# Tuning a minibinder against an Alcanivorax DUF2591 protein

The target was a DUF2591 domain-containing protein from Alcanivorax: MTKRIAIAELEGVALDWAVAEAEGLERIESQPPLIRHWLDQYGTPMSGTWCPTEDWSQCGPLMDEHLYRIDKPVNGDKCWAQTHDMKTIQGGPNRLIAACRAIVAAQNPSGFVDVPDELVEGE

The starting design was a helical minibinder of 66 residues: MSEEEKEKGKFLLKQAIEEAKGDEDLFKFFKAVYNALVDGSIDVDLMLDIISQEPKAKKLFEKVIA

Backbone model:
């Protein structure tokens, strides 16, 4: 089951998942299912937990690959990112979230993604 | 961001898009900013900062608000 979520509202594990999907990563099939563990494009298990929204070492290469600009205004507390093709701009509360949203939005022009229910923050 | 500020920003961006129709890169830029504002991904303050960071966009936008 999935829930349709606006990319502008994506955060946390749901946003991490959406980035992995945009990158074409495969989830590691296991019992029980691992939420933050993925295979890279060669089918090799990624080391550690997938969290580009929290981990600069994971997000930095993605920024280099996908983004033309990431910035935080001098007097503002919000950040923004723009993709290389210039068509996509997204904002966020920090550089990692803005960057991840821009990467996801570039591949989802509707502005929405369908997120598995287990990844959506519950009550 | 107030609804009044959001509507004002959308109005100005539509004018900037019209003014940018002779420059494909600038046209794409203002459309991307417009879509981000409409979708709520950015607010008006961030919109202004984004525009100010692109020299050609800043110059055009200053003409729109003059």
């Amino acid at each position: 089951m999935t829930k349709r979520i606006a990319i502008a509202e994506l955060e946390g594990v749901a946003l991490d998942w959406a980035v992995a999907e945009a990158e074409g990563l495969e989830r590691i099939e296991s019992q029980p299912p691992l939420i933050r563990h993925w295979l890279d494009q060669y089918g090799t298990p990624m080391s550690g937990t997938w969290c580009p929204t929290e981990d600069w070492s994971q997000c930095g290469p993605l920024m280099d690959e996908h983004l033309y600009r990431i910035d935080k205004p001098v007097n503002g507390d919000k950040c923004w990112a723009q993709t290389h093709d210039m068509k996509t701009i997204q904002g966020g509360p920090n550089r990692l979230i803005a960057a991840c949203r821009a990467i996801v939005a570039a591949q989802n022009p509707s502005g929405f993604v369908d997120v598995p229910d287990e990844l959506v923050e519950g009550e | 961001m107030s609804e009044e500020e959001k509507e004002k920003g959308k109005f100005l961006l539509k004018q900037a898009i019209e003014e940018a129709k002779g420059d494909e890169d600038l046209f794409k830029f203002f459309k991307a900013v417009y879509n981000a504002l409409v979708d709520g991904s950015i607010d008006v303050d961030l919109m202004l900062d984004i525009i100010s960071q692109e020299p050609k966009a800043k110059k055009l936008f200053e003409k729109v608000i003059a």

The site lay across the target's strands and adjoining loops. Target residues Trp80, Ile89 and Pro73 offered nonpolar surface, while Arg69, Asp71, Lys78, Lys87 and Gln90 supplied charged and polar groups. The binder set its second helix against target Ile89 and its third against target Pro73 and Trp80, with the connecting loop reaching target Lys78, Gln90 and Gly91.

Nothing here was measured at the bench; the structures and binding outcomes are all predictions. A script chose the mutations and made each variant from the incumbent, the best design up to that point.

## p.Ser41Asp

With p.Ser41Asp, the variant scored far below the starting design. Ser41, in the binder's connecting loop, had rested against target Gln90 and hydrogen-bonded both to it and to the backbone of target Gly91. With aspartate there, the binder could not be placed reliably. Aspartate is larger, charged and lacks serine's donor hydroxyl, any of which might have upset the fit. Serine stayed.

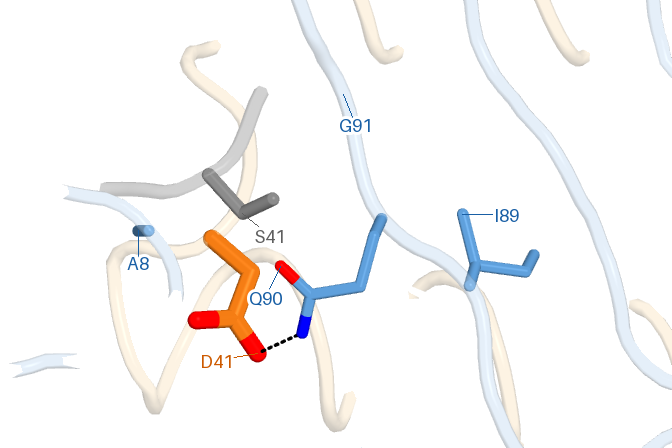
Binder p.Ser41Asp, with the old side chain in gray, the new one in orange and target Ala8, Ile89, Gln90 and Gly91 in blue. Dashes in these pictures mark polar contacts in a single prediction; the description keeps to bonds found in a majority of the models.

## p.Asp43Asn and p.Asp49Met

The modelled interaction got weaker with p.Asp43Asn and p.Asp49Met, and neither was kept. In the binder's loop, Asp43 had formed a salt bridge with target Lys78, whereas neutral Asn43 found no lasting partner. On the third helix, Met49 preserved the contact with target Pro73 and added target Gly76. Losing the charge pair was a plausible cause, though the mutations were not tested separately.

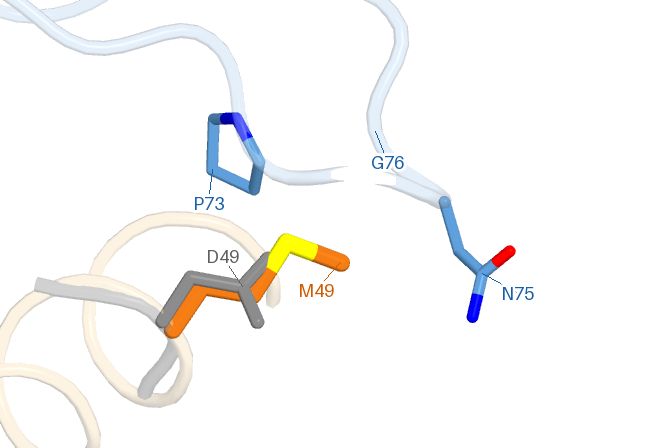
Binder p.Asp49Met beside target Pro73, Asn75 and Gly76.

## p.Leu46Lys

The p.Leu46Lys variant was predicted to bind far worse and was dropped. Leu46, on the binder's third helix, had lain against the rings of target Pro73 and Trp80. The lysine version yielded no trustworthy model of the complex. A charged group is costly to withdraw from water, so lysine probably suited this nonpolar patch poorly.

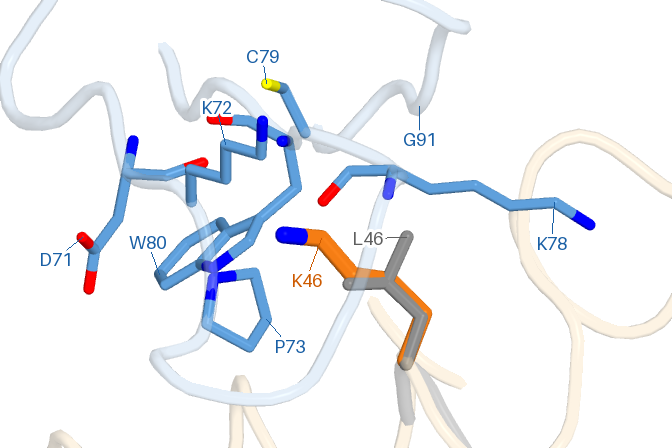
Binder p.Leu46Lys laid onto the earlier design's pose, near target Pro73, Lys78 and Trp80.

## p.Gly9Leu and p.Ile50Leu

Together, p.Gly9Leu and p.Ile50Leu scored below the incumbent. Position 9, in the binder's first helix, had no stable contact with the target before or after. On the third helix, Leu50 met target Trp80 and Ile89 just as isoleucine had.

Elsewhere, binder Ser41 gained a hydrogen bond between its backbone and that of target Gly91. Binder Asp49 gained one to target Trp80, but also came close to the like-charged target Asp71. That repulsion, the altered branching at position 50 or crowding within the binder at position 9 could each have contributed. Both mutations were discarded.

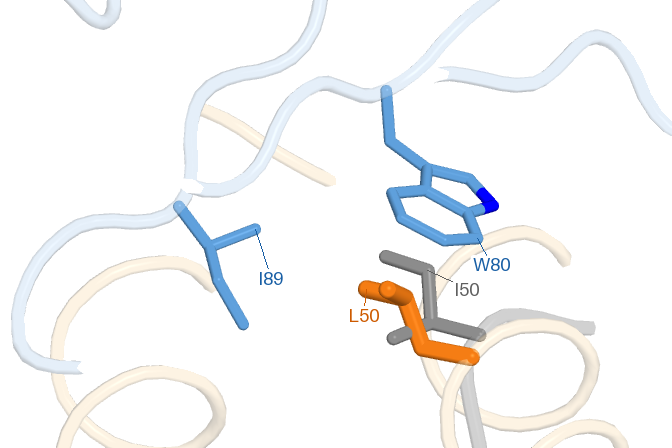
Binder p.Ile50Leu with target Trp80 and Ile89.

## p.Ile42Met

On its own, p.Ile42Met made the modelled interaction far weaker. Ile42, in the binder's loop, had only grazed target Gln90 and Gly91, yet the variant had no dependable binding position. Such light contacts did not explain the loss. Perhaps the branched isoleucine supported the loop's shape in a way that flexible methionine could not. The starting design remained the incumbent.

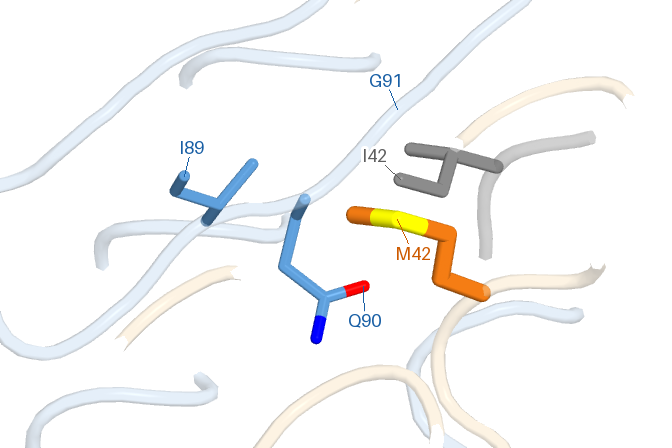
Binder p.Ile42Met near target Ile89, Gln90 and Gly91.

## p.Gln53Arg

The p.Gln53Arg variant was predicted to bind better and became the incumbent. Gln53, on the binder's third helix, had made a backbone hydrogen bond to target Arg69 and leaned on target Trp80. Arginine kept both, added packing against target Arg69 and Asp71, and formed a salt bridge with that aspartate.

Its long side chain and positive tip appeared well suited to an aromatic ring with an acid beside it. Nearby hydrogen bonds also formed, from binder Asp49 to target Trp80 and from binder Glu54 to target Tyr68.

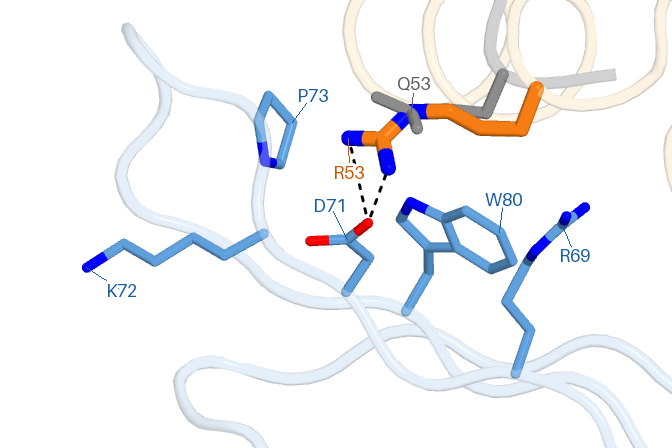
Binder p.Gln53Arg among target Arg69, Asp71 and Trp80.

## p.Leu46Tyr and p.Ile50Lys

Combining p.Leu46Tyr with p.Ile50Lys gave a variant that scored far below the new incumbent. In that incumbent, binder Leu46 touched target Pro73 and Lys78, and binder Ile50 sat against target Trp80 and Ile89. After the mutations, the docking was too uncertain to interpret. A charge in the nonpolar spot at position 50 was a likely problem, although tyrosine's hydroxyl or bulk may also have mattered. Neither went forward.

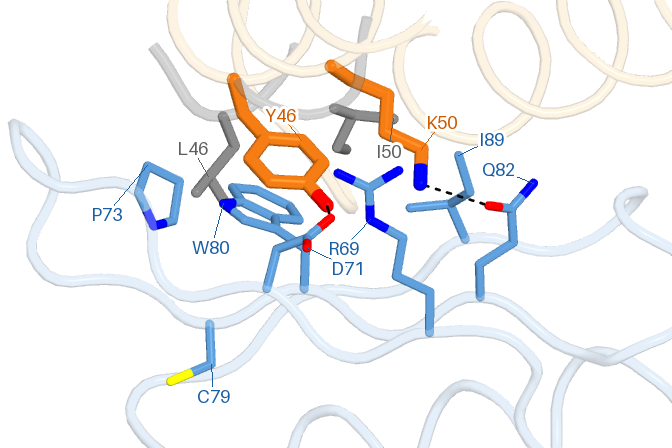
Binder p.Leu46Tyr and p.Ile50Lys with target residues including Pro73, Trp80 and Ile89.

## p.Leu46Met and p.Glu54Gln

The modelled interaction became far weaker with p.Leu46Met and p.Glu54Gln, so the incumbent stood. Binder Met46 still reached target Lys78 but no longer target Pro73. Glu54, in the loop after the binder's third helix, had made a salt bridge with target Arg69 and a hydrogen bond to target Tyr68; neutral glutamine held neither. Binder Arg53 also lost its backbone hydrogen bond to target Arg69. Packing and charge pairing suffered together, leaving their shares of the loss unknown.

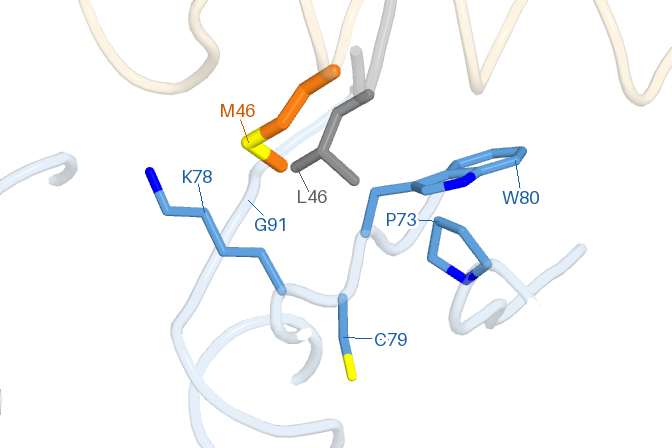
Binder p.Leu46Met beside target Pro73, Lys78 and Trp80.

## p.Ala36Ser and p.Asp43Glu

A variant carrying p.Ala36Ser and p.Asp43Glu was predicted to bind far worse and was set aside. On the binder's second helix, Ser36 exchanged alanine's nonpolar contact with target Ile89 for a hydrogen bond to that residue's backbone. In the loop, Glu43 merely brushed target Lys78, where aspartate had made a salt bridge. Keeping the charge had not preserved the pairing, perhaps because glutamate's extra carbon misplaced it.

Other contacts disappeared too: binder Lys28 with target Lys87, the packing of binder Arg53 against target Arg69, and the hydrogen bond from binder Glu54 to target Tyr68.

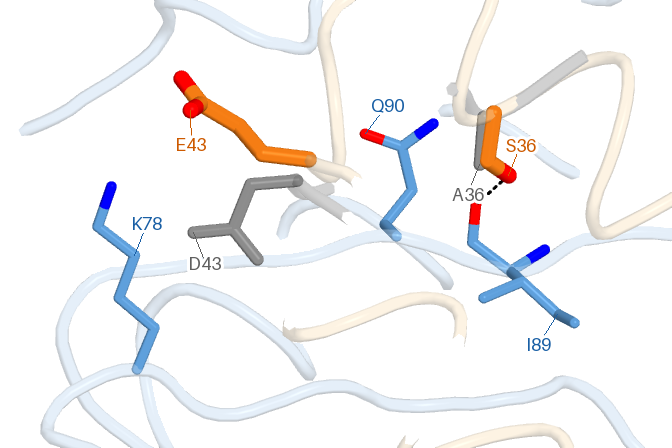
Binder p.Ala36Ser and p.Asp43Glu with target Lys78, Ile89 and Gln90.

## p.Asp39Gln and p.Asp49His

With p.Asp39Gln and p.Asp49His, the modelled interaction got stronger, and both were carried forward. Asp39, on the binder's second helix, had scarcely reached target Ala8, while the longer glutamine hydrogen-bonded to target Gln90. Binder Asp49 had touched target Pro73 and hydrogen-bonded to target Trp80. Histidine lay against both rings and hydrogen-bonded to target Asp71, plausibly making a better neighbor for that acid.

Binder Phe29 also regained contact with target Ile89. In exchange, binder Leu46 left target Lys78, binder Glu54 lost its bond to target Tyr68, and binder Arg53 stopped packing against target Arg69 while their positive charges came close. Either mutation, or both, could have driven the net gain.

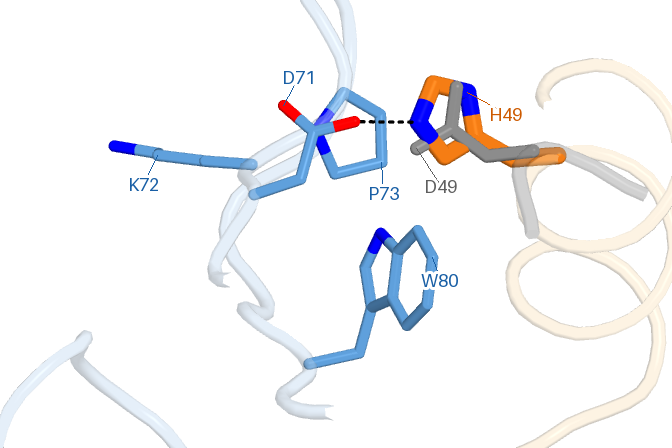
Binder p.Asp49His near target Asp71, Pro73 and Trp80.

## p.Lys28Tyr

The p.Lys28Tyr variant scored about level with the incumbent and was not adopted. Lysine and tyrosine at this position on the binder's second helix both rested against target Lys87. The ring found no additional partner, and removing a positive charge beside the target's lysine brought no evident benefit in this case.

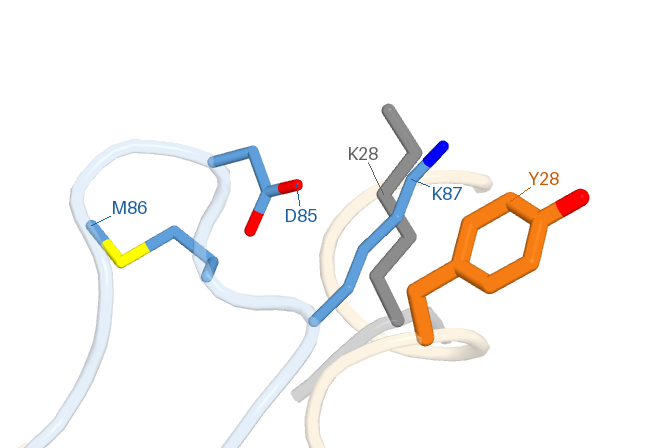
Binder p.Lys28Tyr beside target Asp85, Met86 and Lys87.

## p.Lys8Arg and p.Gln39Asp

Pairing p.Lys8Arg with p.Gln39Asp weakened the modelled interaction. Position 8, on the binder's first helix, made no persistent target contact with either side chain. Restoring binder Asp39 traded the hydrogen bond to target Gln90 for a faint touch on target Ala8, and the salt bridge between binder Asp43 and target Lys78 vanished as well. This suggested that Gln39 was useful, though an indirect effect of binder Arg8 could not be excluded. The incumbent was unchanged.

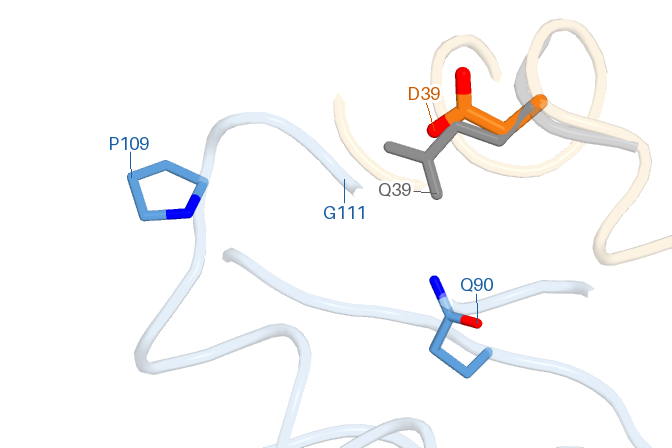
Binder p.Gln39Asp with target Gln90, Pro109 and Gly111.

## p.Lys28Leu and p.Leu46Glu

The variant with p.Lys28Leu and p.Leu46Glu scored far below the incumbent and was discarded. Binder Leu28 maintained the contact with target Lys87. Binder Glu46 formed a salt bridge with target Lys78 but gave up leucine's packing against target Pro73 and Trp80.

Along the same helix, binder His49 and Arg53 both came away from target Trp80, and His49 lost its hydrogen bond to target Asp71. A new salt bridge was apparently poor compensation for disturbing the packing around the tryptophan.

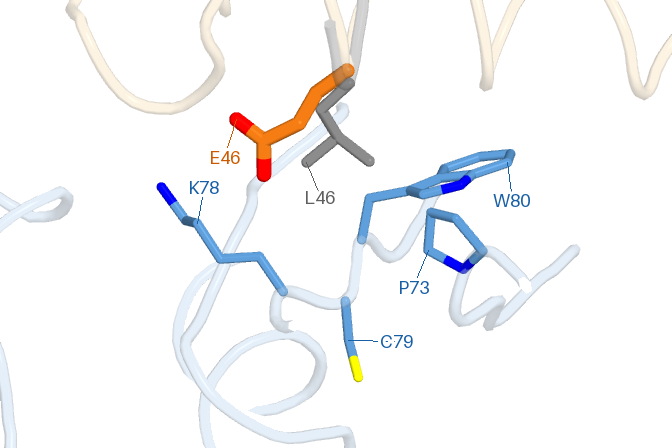
Binder p.Leu46Glu among target Pro73, Lys78, Cys79 and Trp80.

## p.Asp25Lys and p.Lys28Ile

Together, p.Asp25Lys and p.Lys28Ile scored above the incumbent, and this variant replaced it. Both lay on the binder's second helix. Ile28 kept the contact with target Lys87 and extended to target Met86, a natural partner for a nonpolar side chain, while binder Ala32 lost its contact with target Thr88.

Neither tyrosine nor leucine had reached that methionine, so the added packing was an appealing explanation. Binder position 25 had no steady partner on the target in either form, but its charge reversal could still have helped indirectly.

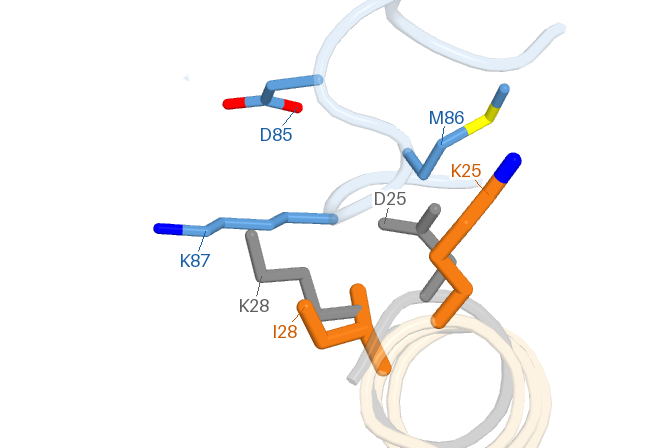
Binder p.Lys28Ile and p.Asp25Lys with target Asp85, Met86 and Lys87.

## p.Ser41Asn and p.His49Glu

With p.Ser41Asn and p.His49Glu, the design was predicted to bind far worse, and neither was retained. Binder Asn41 still hydrogen-bonded to target Gln90 and now touched target Ala8, but lacked serine's bond to the backbone of target Gly91. Binder Gln39 lost its own bond to target Gln90.

Binder Glu49 kept only the contact with target Pro73, giving up histidine's links to target Asp71 and Trp80. The like charges of binder Arg53 and target Arg69 moved apart, but any relief was evidently outweighed.

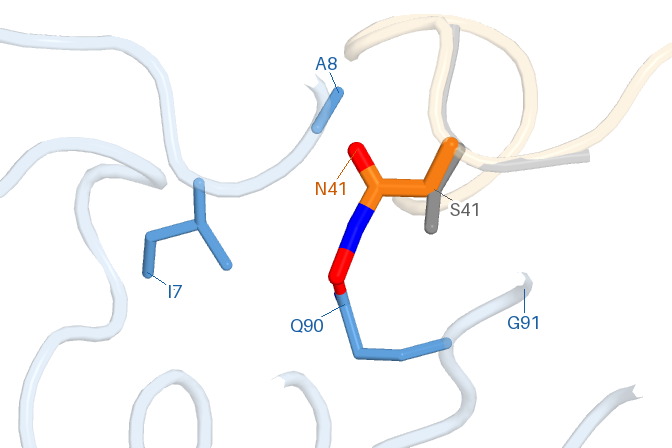
Binder p.Ser41Asn near target Ile7, Ala8, Gln90 and Gly91.

## p.Ala32Gln and p.Ile42His

The modelled interaction got far weaker with p.Ala32Gln and p.Ile42His. Ala32, on the binder's second helix, had nestled against target Lys87 and Ile89, while binder Ile42 lightly touched target Gln90 and Gly91. No reliable arrangement of the complex emerged. Glutamine may have been too large for alanine's place, but replacing Ile42 alone had already proved costly, so either could have been responsible. The incumbent stayed.

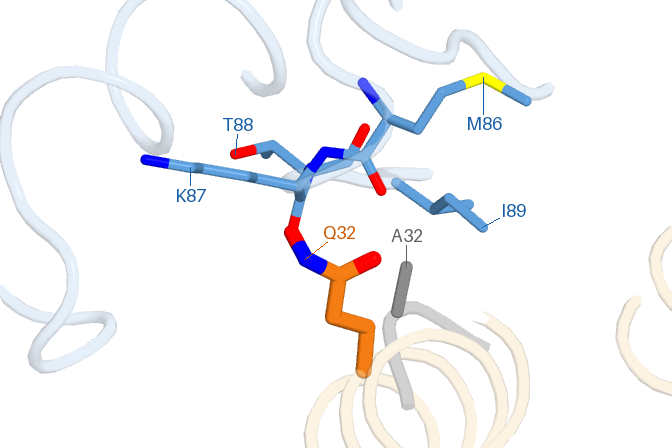
Binder p.Ala32Gln beside target Met86, Lys87, Thr88 and Ile89.

## p.Ser41Asn

By itself, p.Ser41Asn scored far below the incumbent and was rejected, showing that it needed no change at position 49 to do harm. Binder Asn41 packed against target Ala8 and Gln90, hydrogen-bonding to the former's backbone and to the latter. However, serine's bond to target Gly91 was again missing, as was the bond from binder Gln39 to target Gln90. The larger amide seemed to disrupt a network that the small hydroxyl fitted neatly.

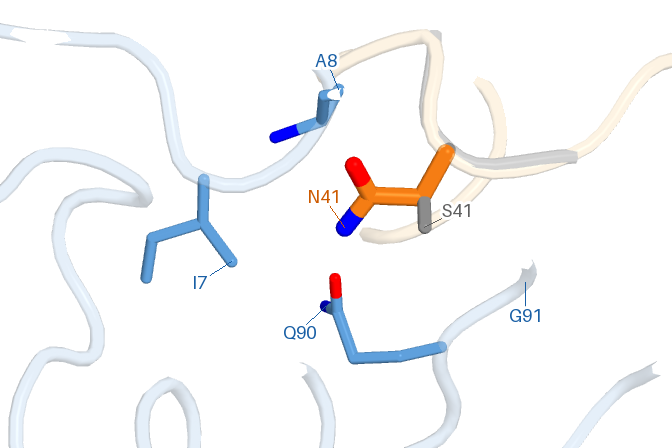
Binder p.Ser41Asn with target Ile7, Ala8, Gln90 and Gly91.

## p.Ser41Gln and p.Arg53Trp

The combination of p.Ser41Gln and p.Arg53Trp was predicted to bind far worse and went no further. Binder Gln41 kept hydrogen bonds to both of serine's partners, target Gln90 and Gly91, and also touched target Ala8. Binder Trp53 lay against target Arg69, Asp71 and Trp80 but could not reproduce arginine's salt bridge to the aspartate. Binder Asp43 also lost its bridge to target Lys78. The missing charge pairs, extra bulk in the loop, or both might have accounted for the drop.

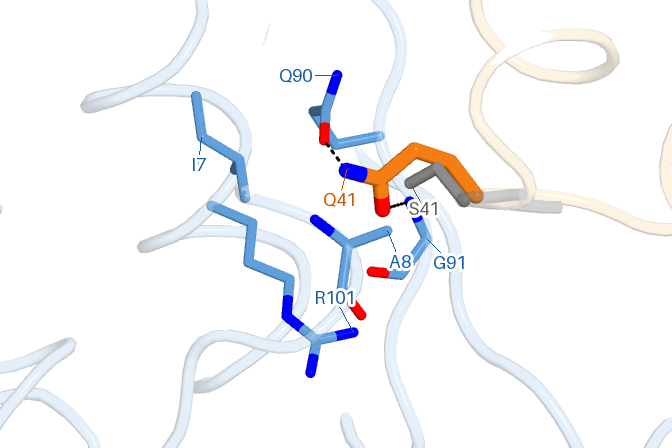
Binder p.Ser41Gln near target Ala8, Gln90, Gly91 and Arg101.

## p.Leu46Phe

The modelled interaction was essentially unchanged by p.Leu46Phe, so leucine stayed. Binder Phe46 preserved the packing against target Pro73 and Trp80 and added target Lys78 and Cys79. Binder Gln39 reached target Gly111, and binder Arg53 no longer sat close to the charge of target Arg69, but binder His49 lost contact with target Trp80. The position accommodated a larger nonpolar residue, with gains and losses that seemed to cancel.

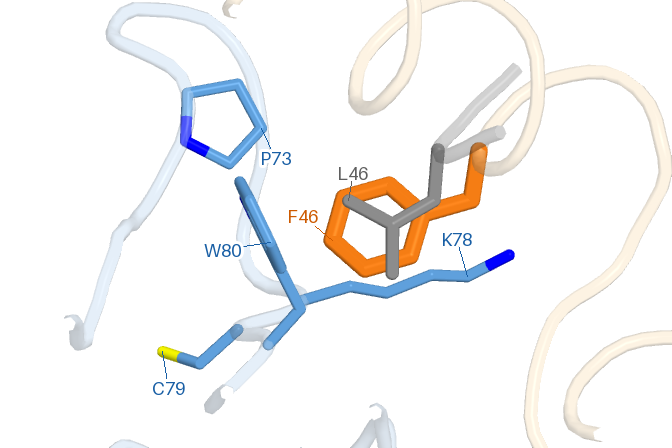
Binder p.Leu46Phe among target Pro73, Lys78, Cys79 and Trp80.

## The resulting design

The best design overall carried p.Asp25Lys, p.Lys28Ile, p.Asp39Gln, p.Asp49His and p.Gln53Arg. It scored far above the starting design, and its interface was predicted with confidence.

Its sequence was: MSEEEKEKGKFLLKQAIEEAKGDEKLFIFFKAVYNALVQGSIDVDLMLHIISREPKAKKLFEKVIA

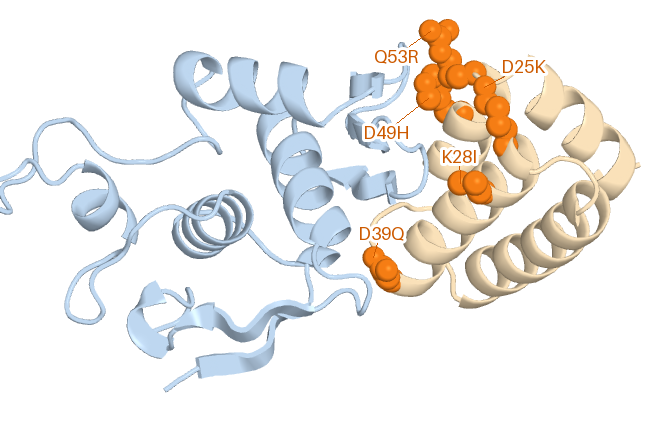
The whole final complex, with the target in pale blue, the binder in pale orange and side chains that differ from the start as orange spheres.

## What this target wants from a binder

The predictions favored a nonpolar center over target Pro73, Trp80 and Ile89. The binder supplied it with leucine or, about equally, phenylalanine at 46, isoleucine at 50, and small alanines at 32 and 36. Binder Ile28 extended the packing to target Met86.

Around that center, they favored polar side chains of the proper reach: binder Ser41 for target Gln90 and Gly91, binder Gln39 for target Gln90, and binder His49 and Arg53 for target Asp71 and Trp80. Binder Asp43 and Glu54 paired with target Lys78 and Arg69, respectively. Single mutations gave the clearest support for binder Ser41, Ile42, Leu46 and Arg53; the other preferences rested on paired changes.

The predictions argued against enlarging binder Ser41, putting a charge at 46 or probably 50, and replacing Ile42 merely because it made little contact. Variants that neutralized Asp43 or Glu54, or lengthened Asp43, also fared poorly, though each carried another mutation. New hydrogen bonds and salt bridges did not guarantee a gain: the variants predicted to bind better added contacts while keeping the nonpolar center and the loop's existing bonds in place.